A tryptophan on a helix lined with glutamates was the landmark of this site on the lysine N-acyltransferase MbtK from an Actinomycetes bacterium. The binder was a nanobody, numbered here sequentially along its chain, as is the target. Every verdict on binding came from scoring a predicted structure, so neither structures nor outcomes were measured.

Target sequence: MTDLRMETFDPVRDVEELHAWVVADRARFWMMQDHTVDEVREIYTWLHEQPTHHVWWVVEGEQRVALLQDYLPEADEVGEHYPVRPGDLGVHLMLAEGGARRPGFTAEVAAFGLEWCFAQPEVQRLVVEPDARNDKALARATRMGFTLGDVVQLSTKPAQLGFLTRETYEAWRSLAKNASA

Starting nanobody: QVQLVETGGGLVQTGGSLRLSCKASGRTNMLYAMGWFRQAPGKERDFVAKIKMYSGSATYADSVKGRFTISRDNASNMVYLLMNNLKPEDTAVYYCAASANFLKELILPEDYKYWGQGTQVTVSS

A model of the two together, with the target as the first chain:
Amino acid sequence: MTDLRMETFDPVRDVEELHAWVVADRARFWMMQDHTVDEVREIYTWLHEQPTHHVWWVVEGEQRVALLQDYLPEADEVGEHYPVRPGDLGVHLMLAEGGARRPGFTAEVAAFGLEWCFAQPEVQRLVVEPDARNDKALARATRMGFTLGDVVQLSTKPAQLGFLTRETYEAWRSLAKNASA
Amino acid sequence: QVQLVETGGGLVQTGGSLRLSCKASGRTNMLYAMGWFRQAPGKERDFVAKIKMYSGSATYADSVKGRFTISRDNASNMVYLLMNNLKPEDTAVYYCAASANFLKELILPEDYKYWGQGTQVTVSS
């Protein structure tokens, strides 16, 4: 129905919009609500320079509807807290303020993010690490098929690990495809 | 893991200079900042200086501003502390520290996860 796509985030061009997102109450678990525009620019410029970390806008039409970050756990602090496997890809997702554009929209954006990640053939398992206090993110991860692991203490937050293998994702996708036929 | 190894400590006379070096190894590409702390006998670890690894932006404690310079060489994963015009009150064990935590001000020891073993600096009268 909708044409969701990825666009590369540019910290020079896009920081003022991103700042408006992270200071909103809905983004409180992003933990940047007290940051200035210049502080957000500095952090995202630093992330942009890391070859192991990427920031993307999810876009519908001309509107940005989510921010997706992917990263290699072996190059991130989280990789110190679980046995990293080849093919692990870490993912963070932040939805735009303004609520759902239509019923099921949040699930549609999350499903697009999973499809995009697994379209990369080297990706064998997705890893998520939402704040353990973020009940909505935990519930969404479970609904999307993630298996929850340990809670681990990162420098920034208590993080609930979650895992989704390619095998599980492809089995789910095969069932959904058959049901729609 | 990140490992930090300090070198360059020693004995120096008041008014003298030393350069401390810190070599980082391991998972260094995730480091947002590195810095130096110092601990005199019977005292807590005090902030000396930090540098953001991407930008080179440096911050100094007031007690060392104008006398100490922190710098970095990302190609070699080295951070340096050039200490000029040293005073007896600069006598301490100097610790290199590193952090991936971009959410903190990084002026407190608890903001840093990775630490070196320390190097002694002694400034004689």

In the starting model, binder Y32, Y54 and F102 surrounded that tryptophan, target W46. Binder K52 paired with target E42, while binder K113 and Y114 met a second acidic patch at target E77 and E80. Each candidate was compared with the best design up to that point, called the parent sequence.

The first candidate combined L31I in CDR1 with E110L in CDR3 and came out ahead in the prediction. Binder residue 31 only grazed target W46 in either form, and residue 110 had no stable partner, so direct contacts did not explain the gain. Elsewhere, binder S55 gained a hydrogen bond to target E42, while binder R27 and N101 lost theirs to the backbone of target G79 and S155. Both changes were kept.

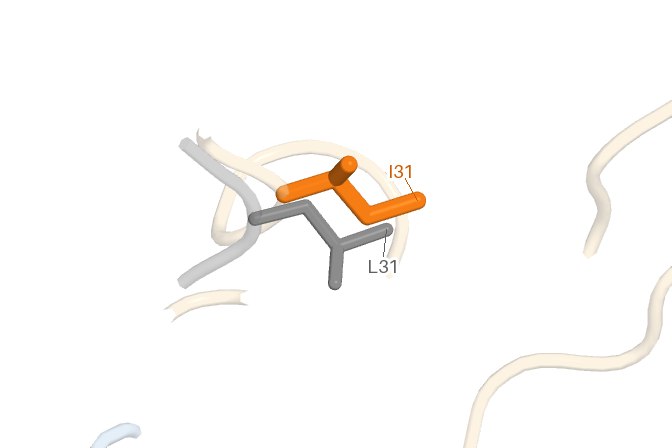
L31I, with the old side chain gray and the new one orange; target residues, blue in close-ups, were too distant to draw. Dashes in these pictures mark polar contacts in a single prediction; the text goes by what most predictions agree on, which may be fewer bonds.

With M30I and N101H together, computed binding went down. Isoleucine rested against target A75 as methionine had, and histidine sat more fully against target S155 and T156 than asparagine had, but binder L103 lost touch with target M32. Neither change could be blamed alone, and both were dropped.

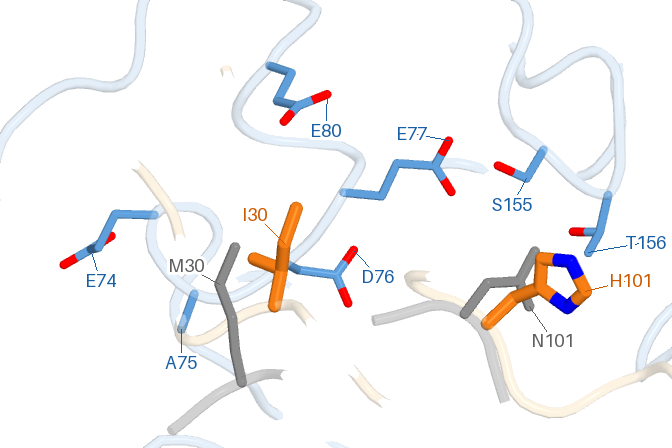
M30I and N101H, with target E74 to E77, E80, S155 and T156.

The reversion L110E was inferior by the score. Neither side chain held a steady contact, yet binder M30, L103 and K104 came away from target A75, M32 and T156, respectively. Leucine stayed, and its advantage may have come from shaping CDR3 or from removing a negative charge near an acidic target.

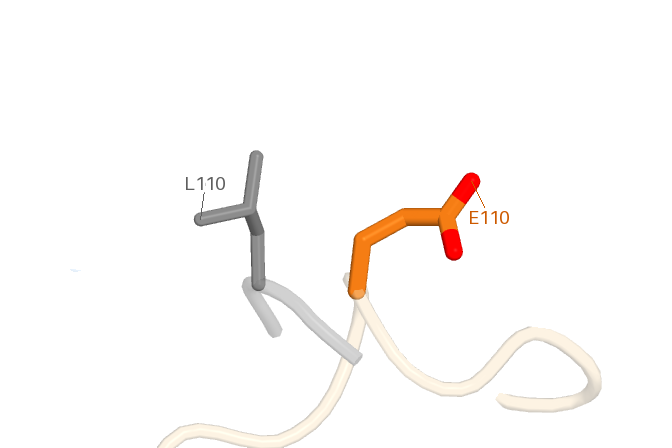
L110E, with no target residue near enough to show.

Pairing I31E with K113Y gave a candidate predicted to bind far worse. In the parent sequence, I31 brushed target W46, and K113 formed a salt bridge with target E80 and a hydrogen bond with target H81. The candidate could not be placed reliably. Adding an acid while removing a base plausibly suited this surface poorly, though the two effects were not separated.

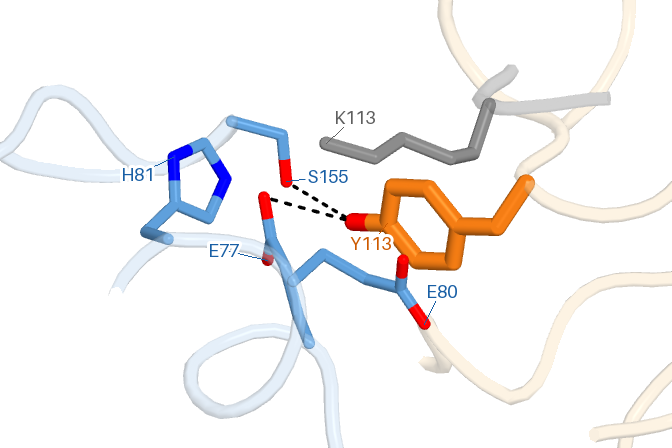
K113Y, with target E77, E80, H81 and S155.

K52R, in CDR2, was superior by the score and was carried forward. Lysine had paired only with target E42, whereas arginine bridged both E39 and E42, and binder Y32 gained a hydrogen bond to target E42 as well. Arginine's broad guanidinium group probably suited two carboxylates a helical turn apart.

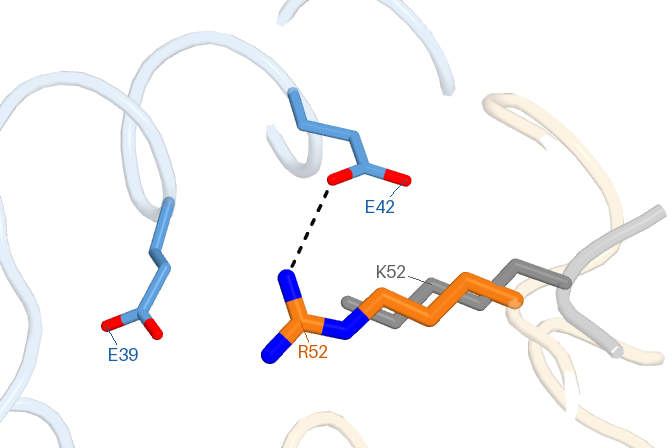
K52R, with target E39 and E42.

Computed binding fell sharply with R52I. Isoleucine could not replace the salt bridges to target E39 and E42, and no trustworthy pose emerged. The order of arginine, lysine, then isoleucine suggested a preference for a long, positive side chain, and R52 remained.

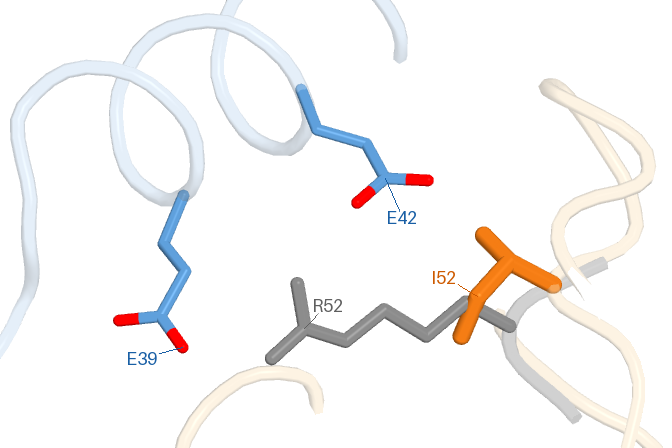
R52I, with target E39 and E42.

A candidate carrying Y54W and Y114R came out far behind in the prediction, with no dependable model of the complex. In the parent sequence, Y54 lay against target T45, W46 and E49 and hydrogen-bonded to E49, while Y114 both touched and hydrogen-bonded to target E80. Each tyrosine thus offered a ring and a hydroxyl, but which loss mattered more was unresolved.

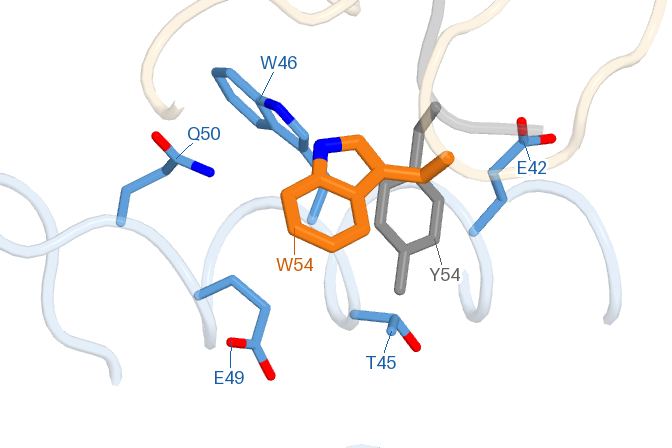
Y54W, with target E42, T45, W46, E49 and Q50.

The reversion I31L was predicted to bind worse. Both isomers made only glancing contact with target W46, but with leucine, binder Y32 lost its hold on target E42 and binder R52 lost its bridge to target E39. The beta-branched isoleucine, which was retained, may have helped position the residues that did the contacting.

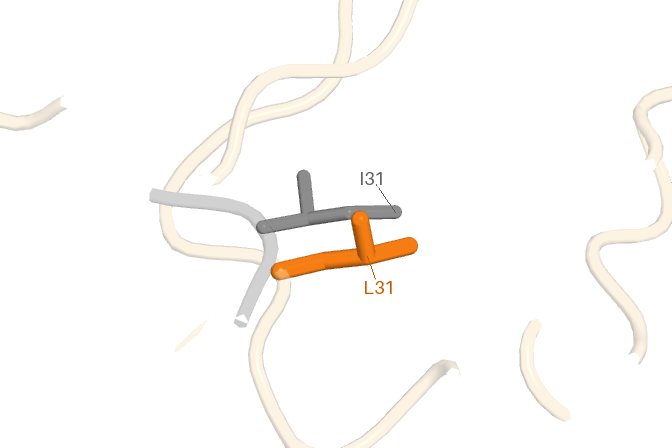
I31L, with no target residue within drawing range.

L103Y proved far inferior by the score. Binder L103 had leaned on target T156, and with tyrosine the nanobody had no convincing placement. The larger, more rigid side chain may not have fitted among the target's loops there.

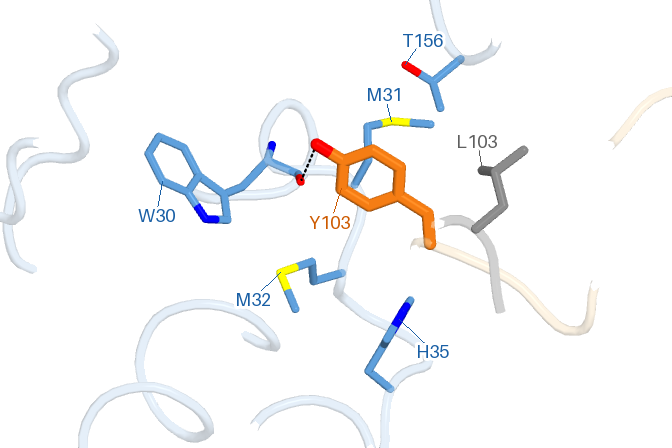
L103Y, with target W30, M31, M32, H35 and T156.

With K113I, computed binding went up, and the change joined the parent sequence. Lysine had made salt bridges to target E77 and E80 and a hydrogen bond to target H81; isoleucine kept only the packing against E77. The contacts alone did not account for this. One possibility is that exposed salt bridges barely repaid the cost of shedding water, so a compact nonpolar group served better.

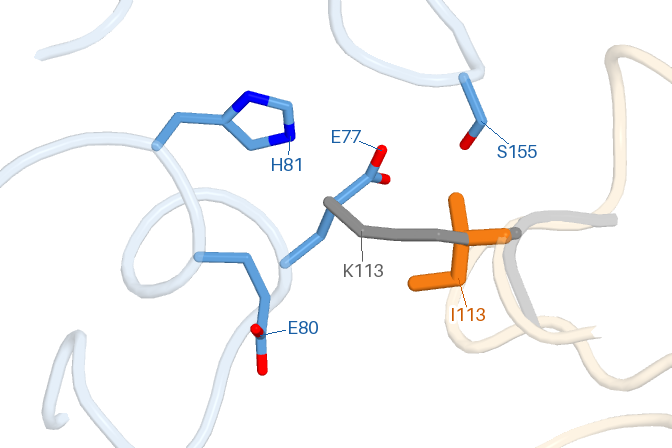
K113I, with target E77, E80, H81 and S155.

D111E came out ahead in the prediction and was also adopted. Both acids merely skimmed target S155, and no other contact shifted, so the benefit of the extra methylene had no visible cause at the interface.

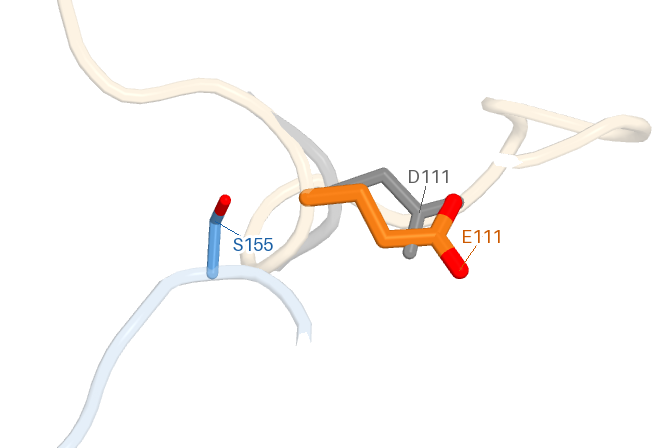
D111E, with target S155.

The S55R candidate was predicted to bind worse. Serine had hydrogen-bonded to target E42, and arginine did so through its backbone. Binder R52 gained a salt bridge to that glutamate, but binder Y32 lost both its hydrogen bond and its packing there. Another large side chain may have crowded an already busy spot, and serine stayed.

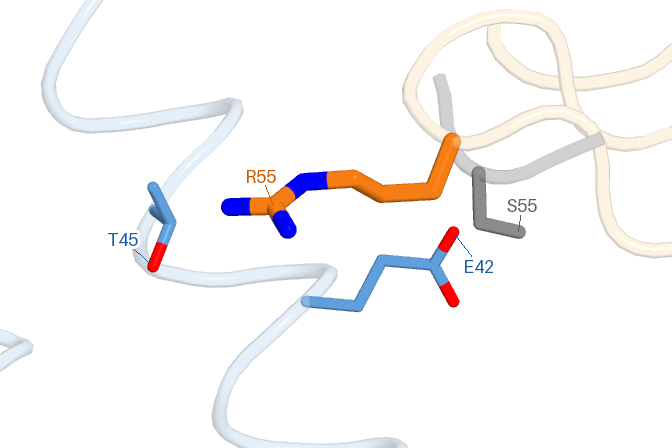
S55R, with target E42 and T45.

Y54I sent computed binding steeply down. Isoleucine still touched target W46 but no longer reached target T45 or E49, and the hydrogen bond to E49 vanished. This single change suggested that hydrophobic contact with the tryptophan was not enough without tyrosine's reach and hydroxyl.

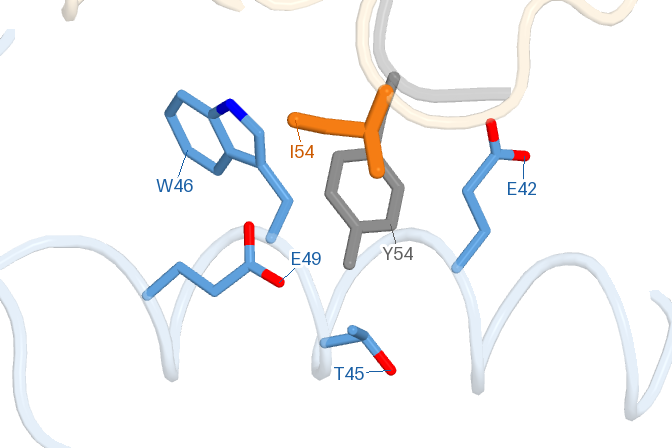
Y54I, with target E42, T45, W46 and E49.

E111S came out behind in the prediction. Serine brushed target S155 just as glutamate had, leaving the contacts uninformative. Since glutamate also outscored aspartate, its length may have mattered, perhaps within CDR3 itself.

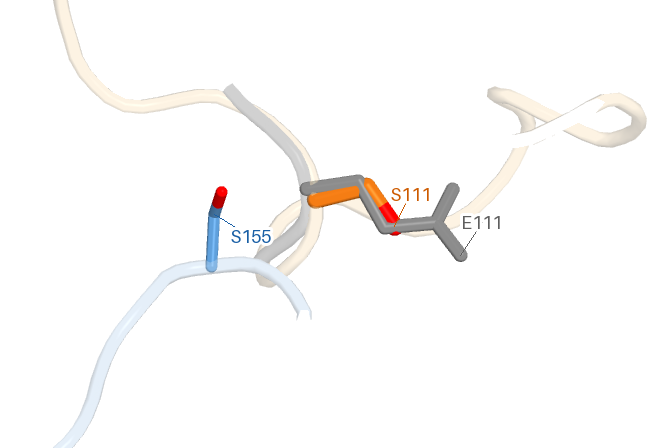
E111S, with target S155.

Combining E111G with Y114V was far inferior by the score and left no reliable pose. Valine could not reproduce the tyrosine's hydrogen bond to target E80, and glycine, replacing a residue only lightly touching target S155, may have loosened the loop. Either change or both could have been responsible.

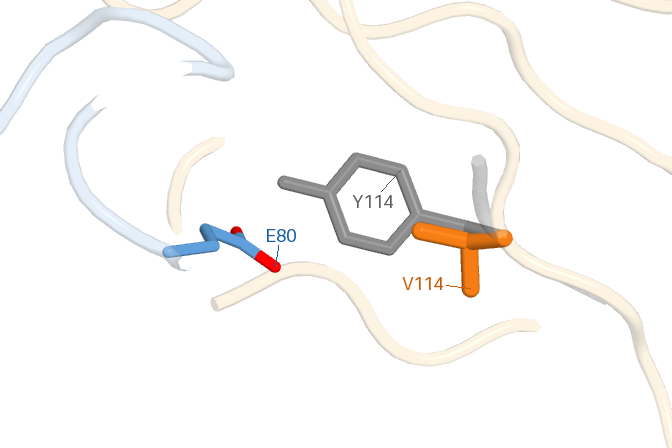
Y114V laid onto the pose of the parent sequence, with target E80.

The best design overall was the one reached with D111E. It carried L31I, K52R, E110L, D111E and K113I, had a confidently modelled interface, and was predicted to bind far better than the start.

Final nanobody: QVQLVETGGGLVQTGGSLRLSCKASGRTNMIYAMGWFRQAPGKERDFVAKIRMYSGSATYADSVKGRFTISRDNASNMVYLLMNNLKPEDTAVYYCAASANFLKELILPLEYIYWGQGTQVTVSS

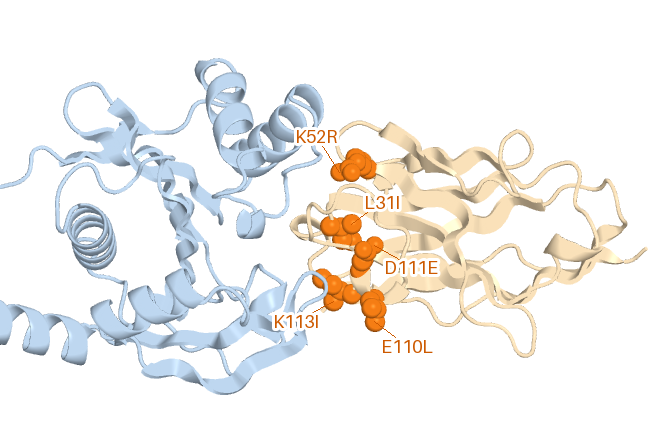
The whole final complex, with the target pale blue, the binder pale orange and side chains that differ from the start as orange spheres.

Taken together, the predictions favored an aromatic cluster of binder Y32, Y54 and F102 around target W46, with tyrosine at 54 the best supported by direct comparison. They also favored neutral hydrogen-bond donors facing the target's glutamates: binder Y32 and S55 at target E42, binder Y54 at target E49, and binder Y114 at target E80, although Y114 was only changed in pairs.

Positive charge was favored selectively. Arginine scored best at binder position 52, even though its salt bridges did not persist in the final model, where binder K104 paired with target E39. Yet isoleucine beat lysine at 113, and serine beat arginine at 55. Binder I31, L110 and E111 were preferred despite little or no target contact. On these predictions, the things to avoid were isoleucine at 52 or 54, tyrosine in place of L103, a shorter side chain at 111, and the assumption that every target acid needs a basic partner.